# A helical minibinder against gamma-glutamylcyclotransferase

The surface covered on this gamma-glutamylcyclotransferase from Bacteroidota combines helices rich in aromatic side chains with a histidine-bearing loop and an acidic stretch. A 75-residue minibinder lies across it, using its first and third helices.

Target: MKQDQHHLFVYGSLRKGFHHAVHQYISKYFSFVCNGKIKGTLSDMGEYPAATPCEEEHYIIGELYVINNEDEFNWAIEQLDEYEGLFPEEDEGEKVLFQREMTTVFADTGDIKHAWVYWYNGDISGRPVIASGDVMQYIREKYKQST

Starting binder: LEYLRYRIRGLLNIIKIMRAFVPPNPDVERSLREGDEALERGAGEAELRRMIRKLKRALKDVAEAAMAEALKEEQ

Predicted complex (target, then binder):
């Protein structure tokens, strides 16, 4: 657990190939480790995918990263926290959009790892479930169907 | 006070990295300049809190621009 506190698992807008600009930020501070999955339900919120914890056997596909310099982890991850909306301004009536928690990562290497992940705090009622758990596959299928 | 400065330094850093990969936005550049200046002159708590709100808006604007660029390639 403590040795894994410098890992980040990304599944949505932070994934390679989804939002190029924010992934450039990630690449500056983090290095790719492996592909893997976490237990959770992935929903299509329209403008972004959102992961929520689940009791069912649903899995979310993503990428595991590790910090390049451990002394920079808090600095680097807290800027992503700003990006993900973890610090609402009280006098603005803002709501926390995502929260960051440690979870178990089932690495494609067969290893069990632990990493920080951004969980959605909002209401997913009525939103499409991404059954494959893979946002990149979902986007490709969505474009194929709408063509 | 130091917490607010820390947040501003962080917001400046991530915006500066990300905005290099989206079309230029004068409002974002102004906010970056104002943030640097606020830290340099040792601005007070109220100004720092206002600056945080401006920088959070700039970060959202850069994020939205990055998404718009990605969608152009998927047309």
């Amino acid at each position: 657990m403590k040795q894994d506190q410098h890992h980040l698992f990304v599944y949505g807008s932070l994934r390679k190939g989804f939002h190029h600009a924010v992934h450039q930020y990630i690449s500056k501070y983090f290095s790719f480790v492996c592909n893997g999955k976490i237990k959770g339900t992935l929903s299509d919120m329209g403008e972004y995918p959102a992961a929520t914890p689940c009791e069912e056997e649903h899995y979310i596909i993503g990428e595991l990263y590790v910090i390049n310099n451990e002394d920079e982890f808090n600095w680097a991850i807290e800027q992503l926290d700003e990006y993900e909306g973890l610090f609402p301004e009280e006098d603005e009536g803002e709501k926390v959009l995502f929260q960051r928690e440690m979870t178990t990562v089932f690495a494609d290497t067969g290893d069990i790892k632990h990493a920080w992940v951004y969980w959605y705090n909002g209401d997913i009622s009525g939103r499409p479930v991404i059954a494959s758990g893979d946002v990149m596959q979902y986007i490709r299928e969505k474009y194929k169907q709408s063509t | 006070l130091e917490y607010l400065r820390y947040r501003i330094r962080g917001l400046l850093n991530i915006i500066k990295i990300m905005r290099a990969f989206v079309p230029p936005n004068p409002d974002v550049e102004r906010s970056l300049r104002e943030g640097d200046e606020a830290l340099e002159r040792g601005a007070g708590e109220a100004e720092l809190r206002r600056m945080i709100r401006k920088l959070k808006r700039a970060l959202k604007d850069v994020a939205e621009a990055a998404m718009a660029e990605a969608l152009k390639e998927e047309q």

Every structure and outcome here is computed, and none has been confirmed by experiment. Swaps are always in the binder, and each design is compared with the current lead, initially the starting binder.

## Lysine in place of Arg7, valine in place of Ile17, phenylalanine in place of Met67

In a word, the prediction for this trio is worse. Lys7 keeps arginine's salt bridge to target Glu82 but loses Glu89 and Phe87, and binder Arg53 loses its acidic partners. Val17 trades target Lys28 for Gln24, while Phe67 packs as methionine did. No single swap can be blamed.

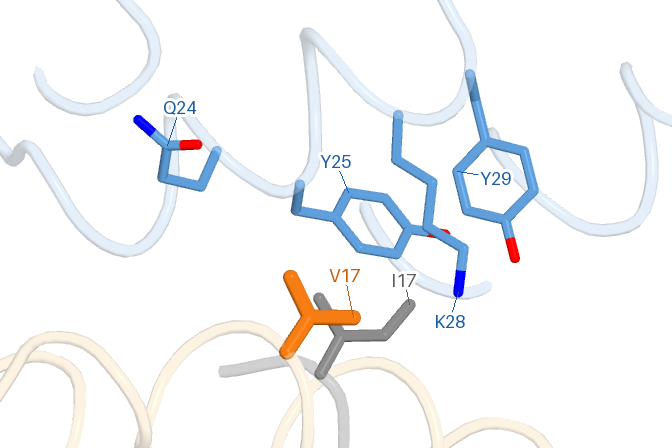
Valine in place of Ile17 near target Gln24, Tyr25 and Lys28, with the old side chain gray, the new one orange and target residues blue. Throughout, dashed lines are the polar contacts of just the one model drawn; some don't hold up in repeat predictions, and the text doesn't count them.

## Methionine in place of Phe21

We'd expect the Met21 design to bind on par with the current lead. Methionine gives up target His20 but still covers Ala21 and Gln24, suggesting that a ring is optional here.

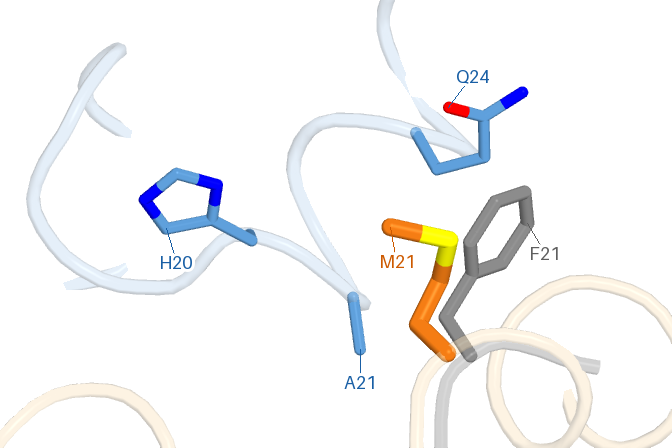
Methionine in place of Phe21, beside target His20, Ala21 and Gln24.

## Histidine in place of Gly10, threonine in place of Ile17, asparagine in place of Leu59

This design's predicted engagement fades sharply, and it finds no reliable placement. Histidine may crowd target Trp75 and Gln79, which glycine only grazes. The other swaps put polar groups where hydrocarbon meets target Tyr25 and Tyr83.

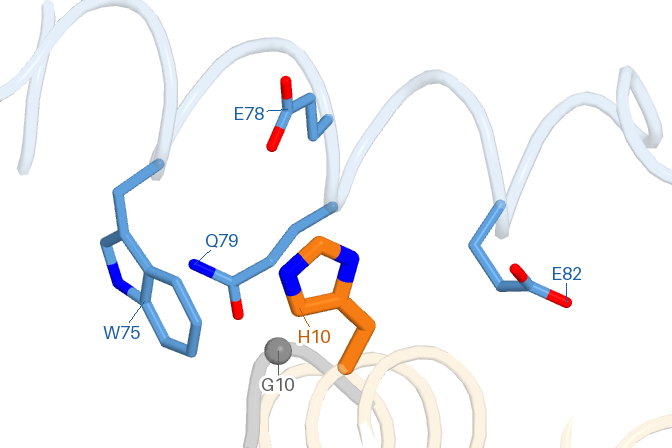
Histidine in place of Gly10, near target Trp75, Glu78, Gln79 and Glu82.

## Arginine in place of Met18

The predicted verdict on Arg18 is far worse, with no dependable model of the complex. Methionine nestles against target Ala21, Val22 and Tyr83, a largely nonpolar patch that probably cannot compensate for burying a charge.

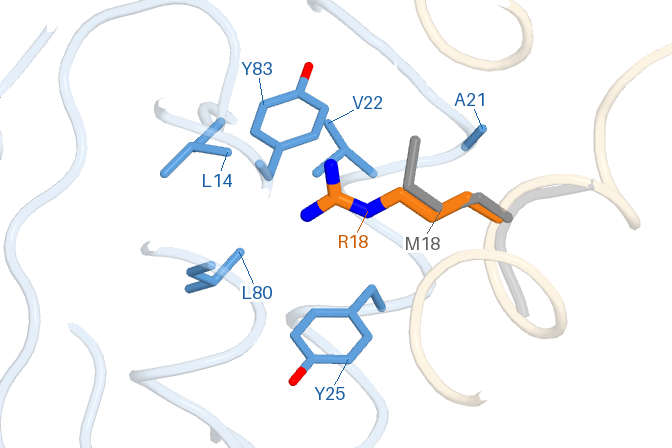
Arginine in place of Met18, laid onto the earlier pose near target Ala21, Val22 and Tyr83.

## Phenylalanine in place of Arg7

For Phe7, we'd expect weaker binding than the current lead's. The ring rests on target Glu82 but cannot reproduce arginine's salt bridges or its hydrogen bond to the Phe87 backbone. Binder Arg53 also disengages. This acidic patch seems poorly suited to a nonpolar ring.

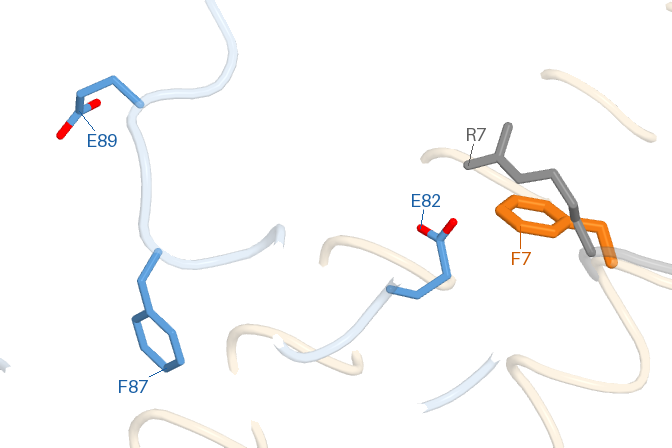
Phenylalanine in place of Arg7, near target Glu82, Phe87 and Glu89.

## Lysine in place of Arg9, glutamate in place of Lys56, asparagine in place of Leu59

Engagement likely falls steeply with these swaps, and the binder's placement is uncertain. In the current lead, Arg9 lies on target Trp75, Lys56 pairs with Glu89 and Glu94, and Leu59 meets Tyr83. Charge repulsion at 56 and lost packing at 59 are both plausible causes.

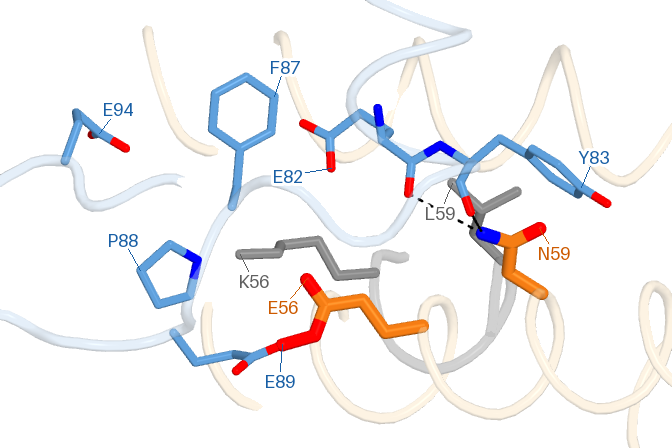
Glutamate in place of Lys56 and asparagine in place of Leu59, near target Tyr83, Glu89 and Glu94.

## Lysine in place of Asn13

Summed up, Lys13 is predicted to be far worse. Asparagine hydrogen-bonds to target Tyr29 and Gln79. Lysine keeps the packing against Trp75 and Gln79 but forfeits those bonds and brings its charge near target Lys28, which probably compounds the loss.

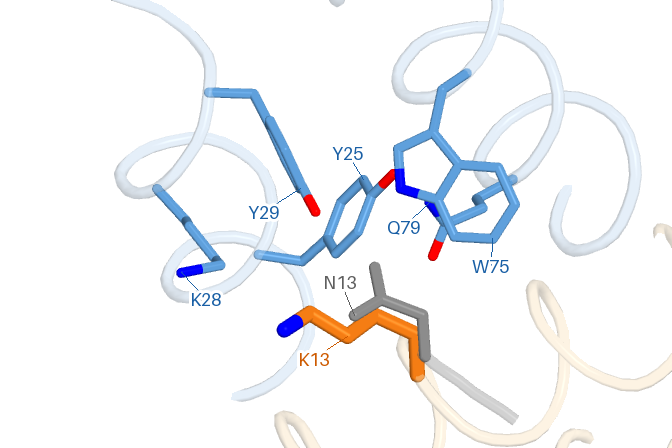
Lysine in place of Asn13, near target Lys28, Tyr29, Trp75 and Gln79.

## Glycine in place of Ala66, serine in place of Ala70

For this pair, we'd expect stronger binding, and it becomes the current lead. Ala70 only brushes target Phe18, whereas serine hydrogen-bonds to the His20 backbone. Position 66 remains marginal. The new bond is an appealing explanation, though neither swap is tested alone.

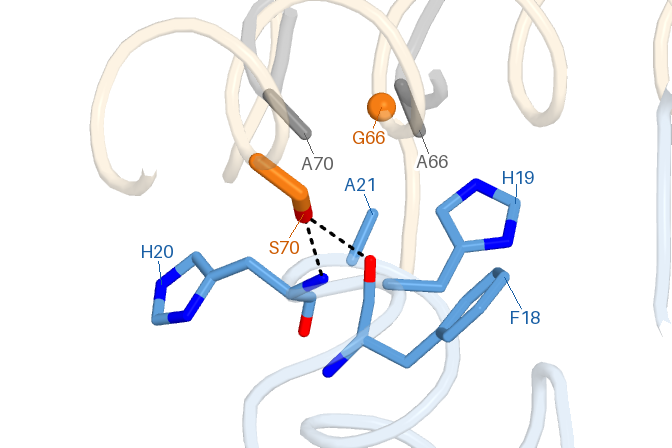
Serine in place of Ala70 and glycine in place of Ala66, beside target Phe18, His19, His20 and Ala21.

## Proline in place of Lys56

The Pro56 design's engagement likely remains steady, so the lead stands. Lysine's links to target Phe87, Glu89 and Glu94 vanish, while binder Arg7 and Leu59 settle against Glu82. The lost salt bridges may contribute little, as is common for those exposed to water.

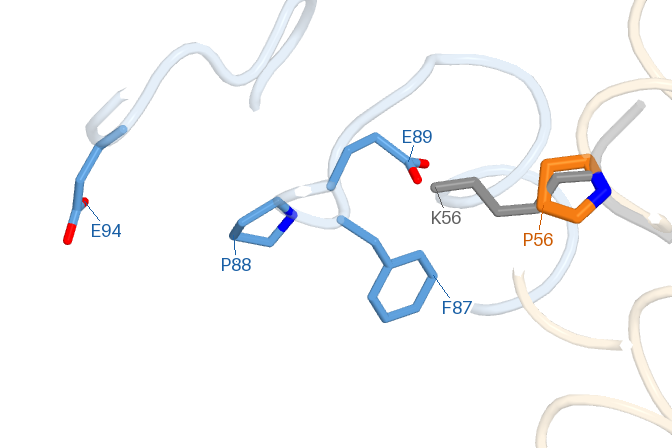
Proline in place of Lys56, near target Phe87, Glu89 and Glu94.

## Glutamine in place of Arg7, asparagine in place of Arg53, aspartate in place of Glu74

The word for this trio's predicted effect is neutral. Gln7 hydrogen-bonds to target Glu82 instead of forming salt bridges, Asn53 abandons Asp91 and Glu92, and position 74 stays peripheral. Binder Leu59 and Lys60 gain packing on target Leu86, perhaps offsetting the losses.

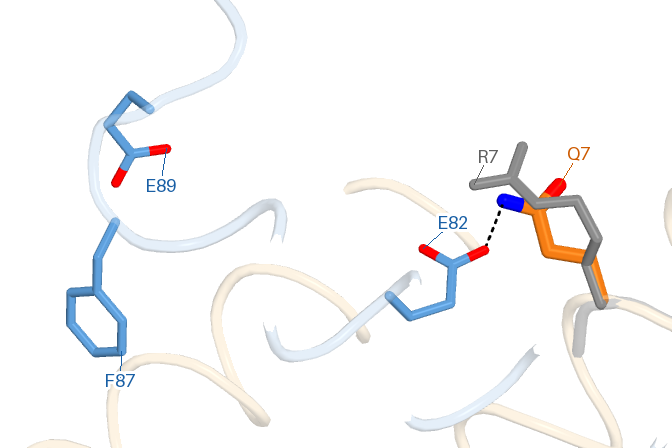
Glutamine in place of Arg7, near target Glu82, Phe87 and Glu89.

## Tyrosine in place of Phe21

We'd expect Tyr21 to match the current lead in binding. The ring keeps target Ala21 and Gln24 but leaves His20, and its hydroxyl finds no partner on the target.

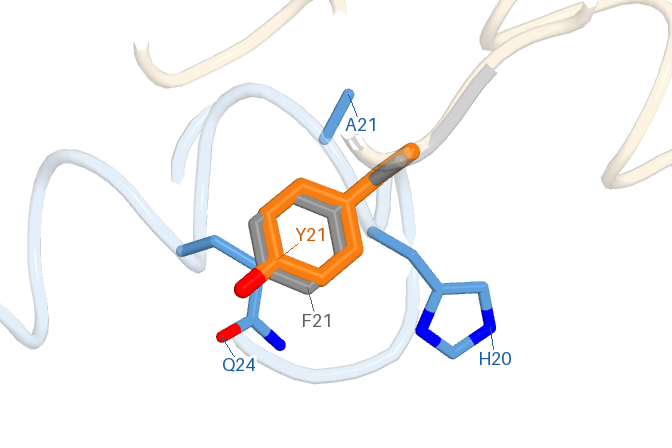
Tyrosine in place of Phe21, beside target His20, Ala21 and Gln24.

## Valine in place of Ala63, threonine in place of Met67

With this pair, engagement likely holds steady. Both positions lose backbone hydrogen bonds to target His19, and binder Met18 slips off Tyr83. Binder Leu71 takes over from position 67 against target Phe18, which may compensate.

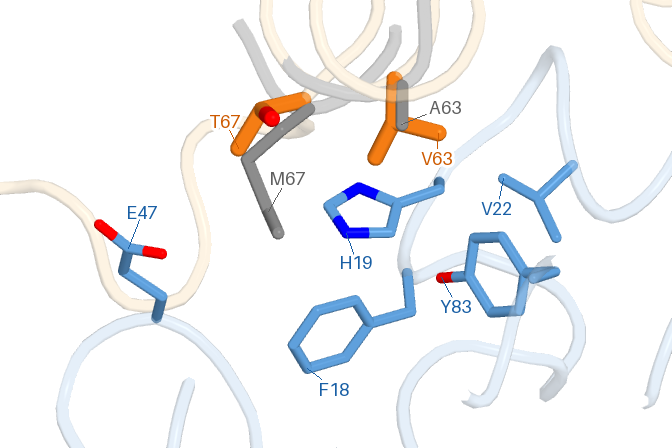
Valine in place of Ala63 and threonine in place of Met67, near target Phe18, His19 and Tyr83.

## Tyrosine in place of Phe21, glycine in place of Ala63, histidine in place of Glu74

In a word, the forecast is better, and this design becomes the current lead. Tyr21 now hydrogen-bonds to target Gln24. Gly63 keeps its backbone bond to target His19 but leaves Tyr83, and His74 makes no lasting contact. Since tyrosine alone was neutral, the gain seems to require at least one of its companions.

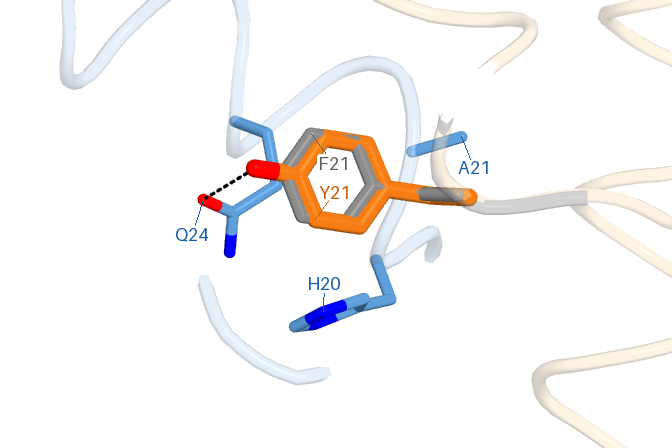
Tyrosine in place of Phe21, with target His20, Ala21 and Gln24.

## Phenylalanine in place of Tyr6, glutamate in place of Arg7, phenylalanine in place of Tyr21

Here we'd expect weaker binding than the current lead's. Removing the hydroxyls costs hydrogen bonds to target Glu78 and Gln24, while Glu7 faces target Glu82 with a like charge. Repulsion is a reasonable suspect, but the effects cannot be separated.

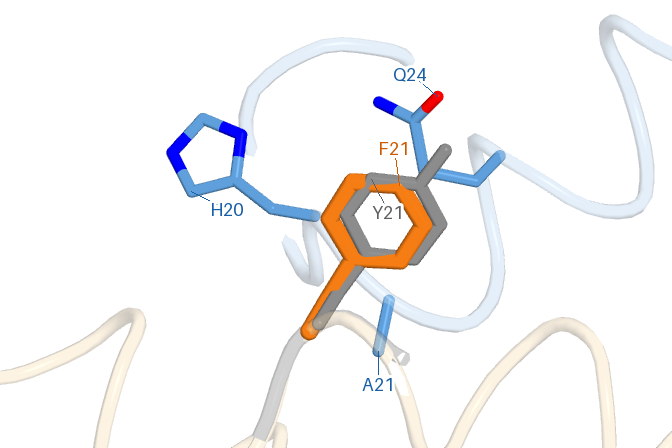
Phenylalanine in place of Tyr21, beside target His20, Ala21 and Gln24.

## Tyrosine in place of Glu73

The Tyr73 design's engagement likely intensifies, making it the current lead. Glutamate has no stable partner, whereas the ring lies against target His19, probably extending the buried surface. Binder Gly63 and Met67 now make backbone hydrogen bonds to target His20, although Tyr21 loses its bond to Gln24.

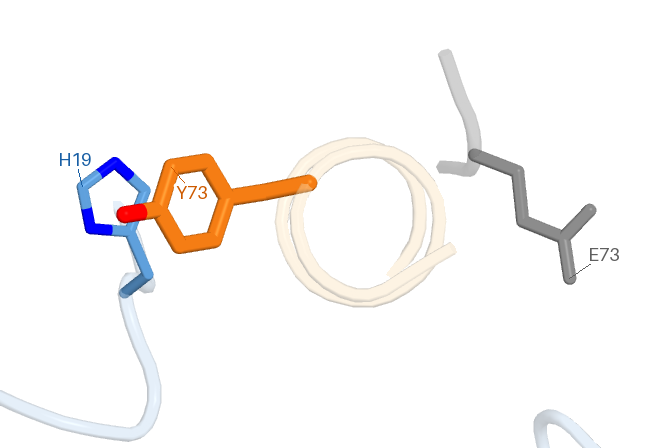
Tyrosine in place of Glu73 beside target His19, with the old binder laid onto the new pose.

## Leucine in place of Met18, histidine in place of Arg53, tyrosine in place of Ser70

The one-word prediction for this set is worse. Leu18 preserves methionine's contacts, but His53 loses the salt bridges to target Asp91 and Glu92. Tyr70 reaches target Ile139 at the expense of serine's hydrogen bond, by now directed to the Phe18 backbone. Its bulk may unsettle the fit, since the bonds to target His20 also disappear.

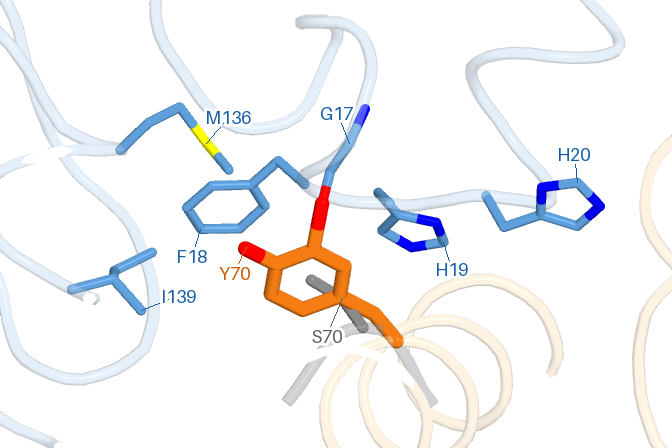
Tyrosine in place of Ser70, near target Phe18, His20 and Ile139.

## Phenylalanine in place of Tyr6, glutamine in place of Gly10, phenylalanine in place of Val22

We'd expect this design to bind far more weakly than the current lead. Phe6 loses its hydrogen bond to target Glu78, but Gln10 supplies one and packs against Trp75 and Gln79, while Phe22 reaches target Ala21. The bonds to target His20 go too, yet the contacts hardly explain so large a drop. Crowding at position 10 is one possibility.

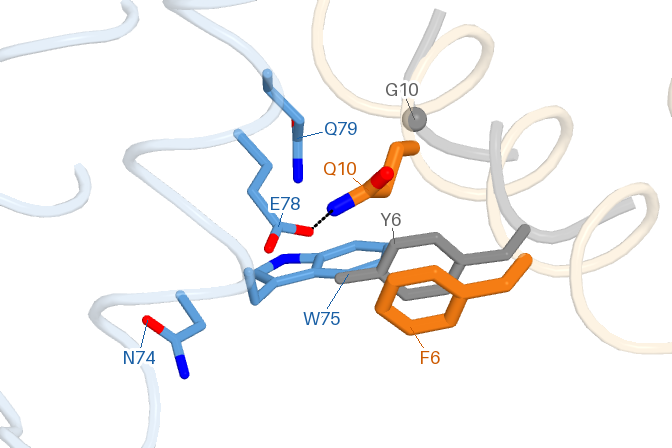
Glutamine in place of Gly10 and phenylalanine in place of Tyr6, near target Trp75, Glu78 and Gln79.

## Lysine in place of Tyr6

With Lys6, predicted engagement stays level and the lead is unchanged. A salt bridge to target Glu78 replaces tyrosine's hydrogen bond, apparently making up for lost packing on Trp75.

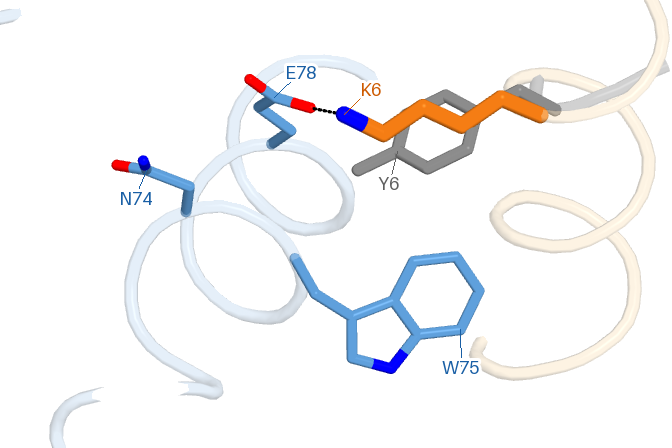
Lysine in place of Tyr6, near target Asn74, Trp75 and Glu78.

## Glutamate in place of Leu11

Glu11, in a word, is predicted to be worse. Leucine lies against target Glu82, and glutamate exchanges that packing for a probable repulsion between neighboring acids.

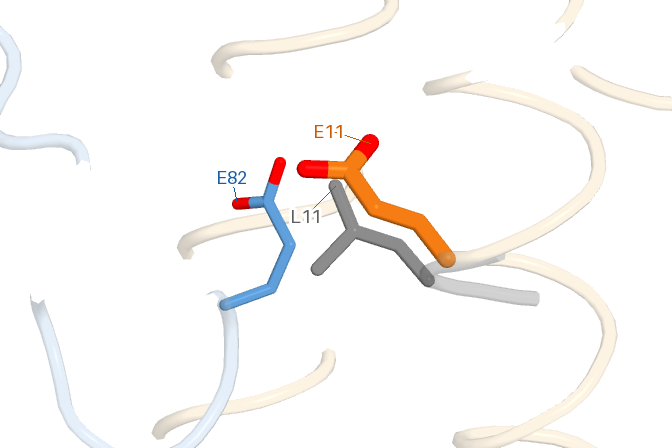
Glutamate in place of Leu11, beside target Glu82.

## The resulting binder

The best design is the one that introduces Tyr73, and it also carries Tyr21, Gly63, Gly66, Ser70 and His74. It has a confidently modelled interface and is predicted to bind far better than the starting binder. In this model, His74 hydrogen-bonds to the backbone of target Gly17 and Phe18, and the binder's terminal Gln75 meets target Tyr143.

Final binder: LEYLRYRIRGLLNIIKIMRAYVPPNPDVERSLREGDEALERGAGEAELRRMIRKLKRALKDVGEAGMAESLKYHQ

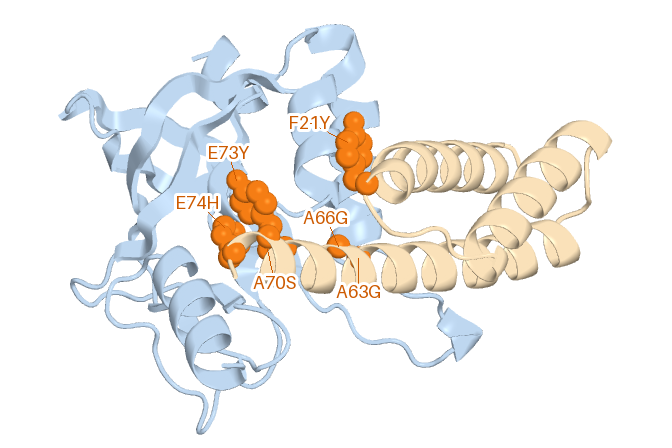
The final complex, with the target pale blue, the binder pale orange and side chains that differ from the start as orange spheres.

## What this target wants

On the binder's first helix, the predictions favor asparagine at 13 for target Tyr29 and Gln79, and nonpolar side chains at 11 and 18. Ile14 and Ile17 cover target Tyr25, though neither is tested alone. Glycine is the cautious choice at 10, since both designs that enlarge it, among other swaps, fare far worse. Position 21 accepts methionine or an aromatic ring, and position 6 accepts tyrosine or lysine facing target Glu78.

On the third helix, the predictions favor a ring at 73 against target His19. Small residues at 63, 66 and 70, including a hydrogen-bonding serine, arrive in successful combinations beside the same loop. Leu59 is worth keeping against target Tyr83.

The target's acidic stretch is more forgiving: position 7 works with arginine or, in combination, glutamine, and the salt bridges from 53 and 56 appear dispensable. The choices to avoid are positive charge at 13 or 18, phenylalanine at 7, and acids facing target Glu82.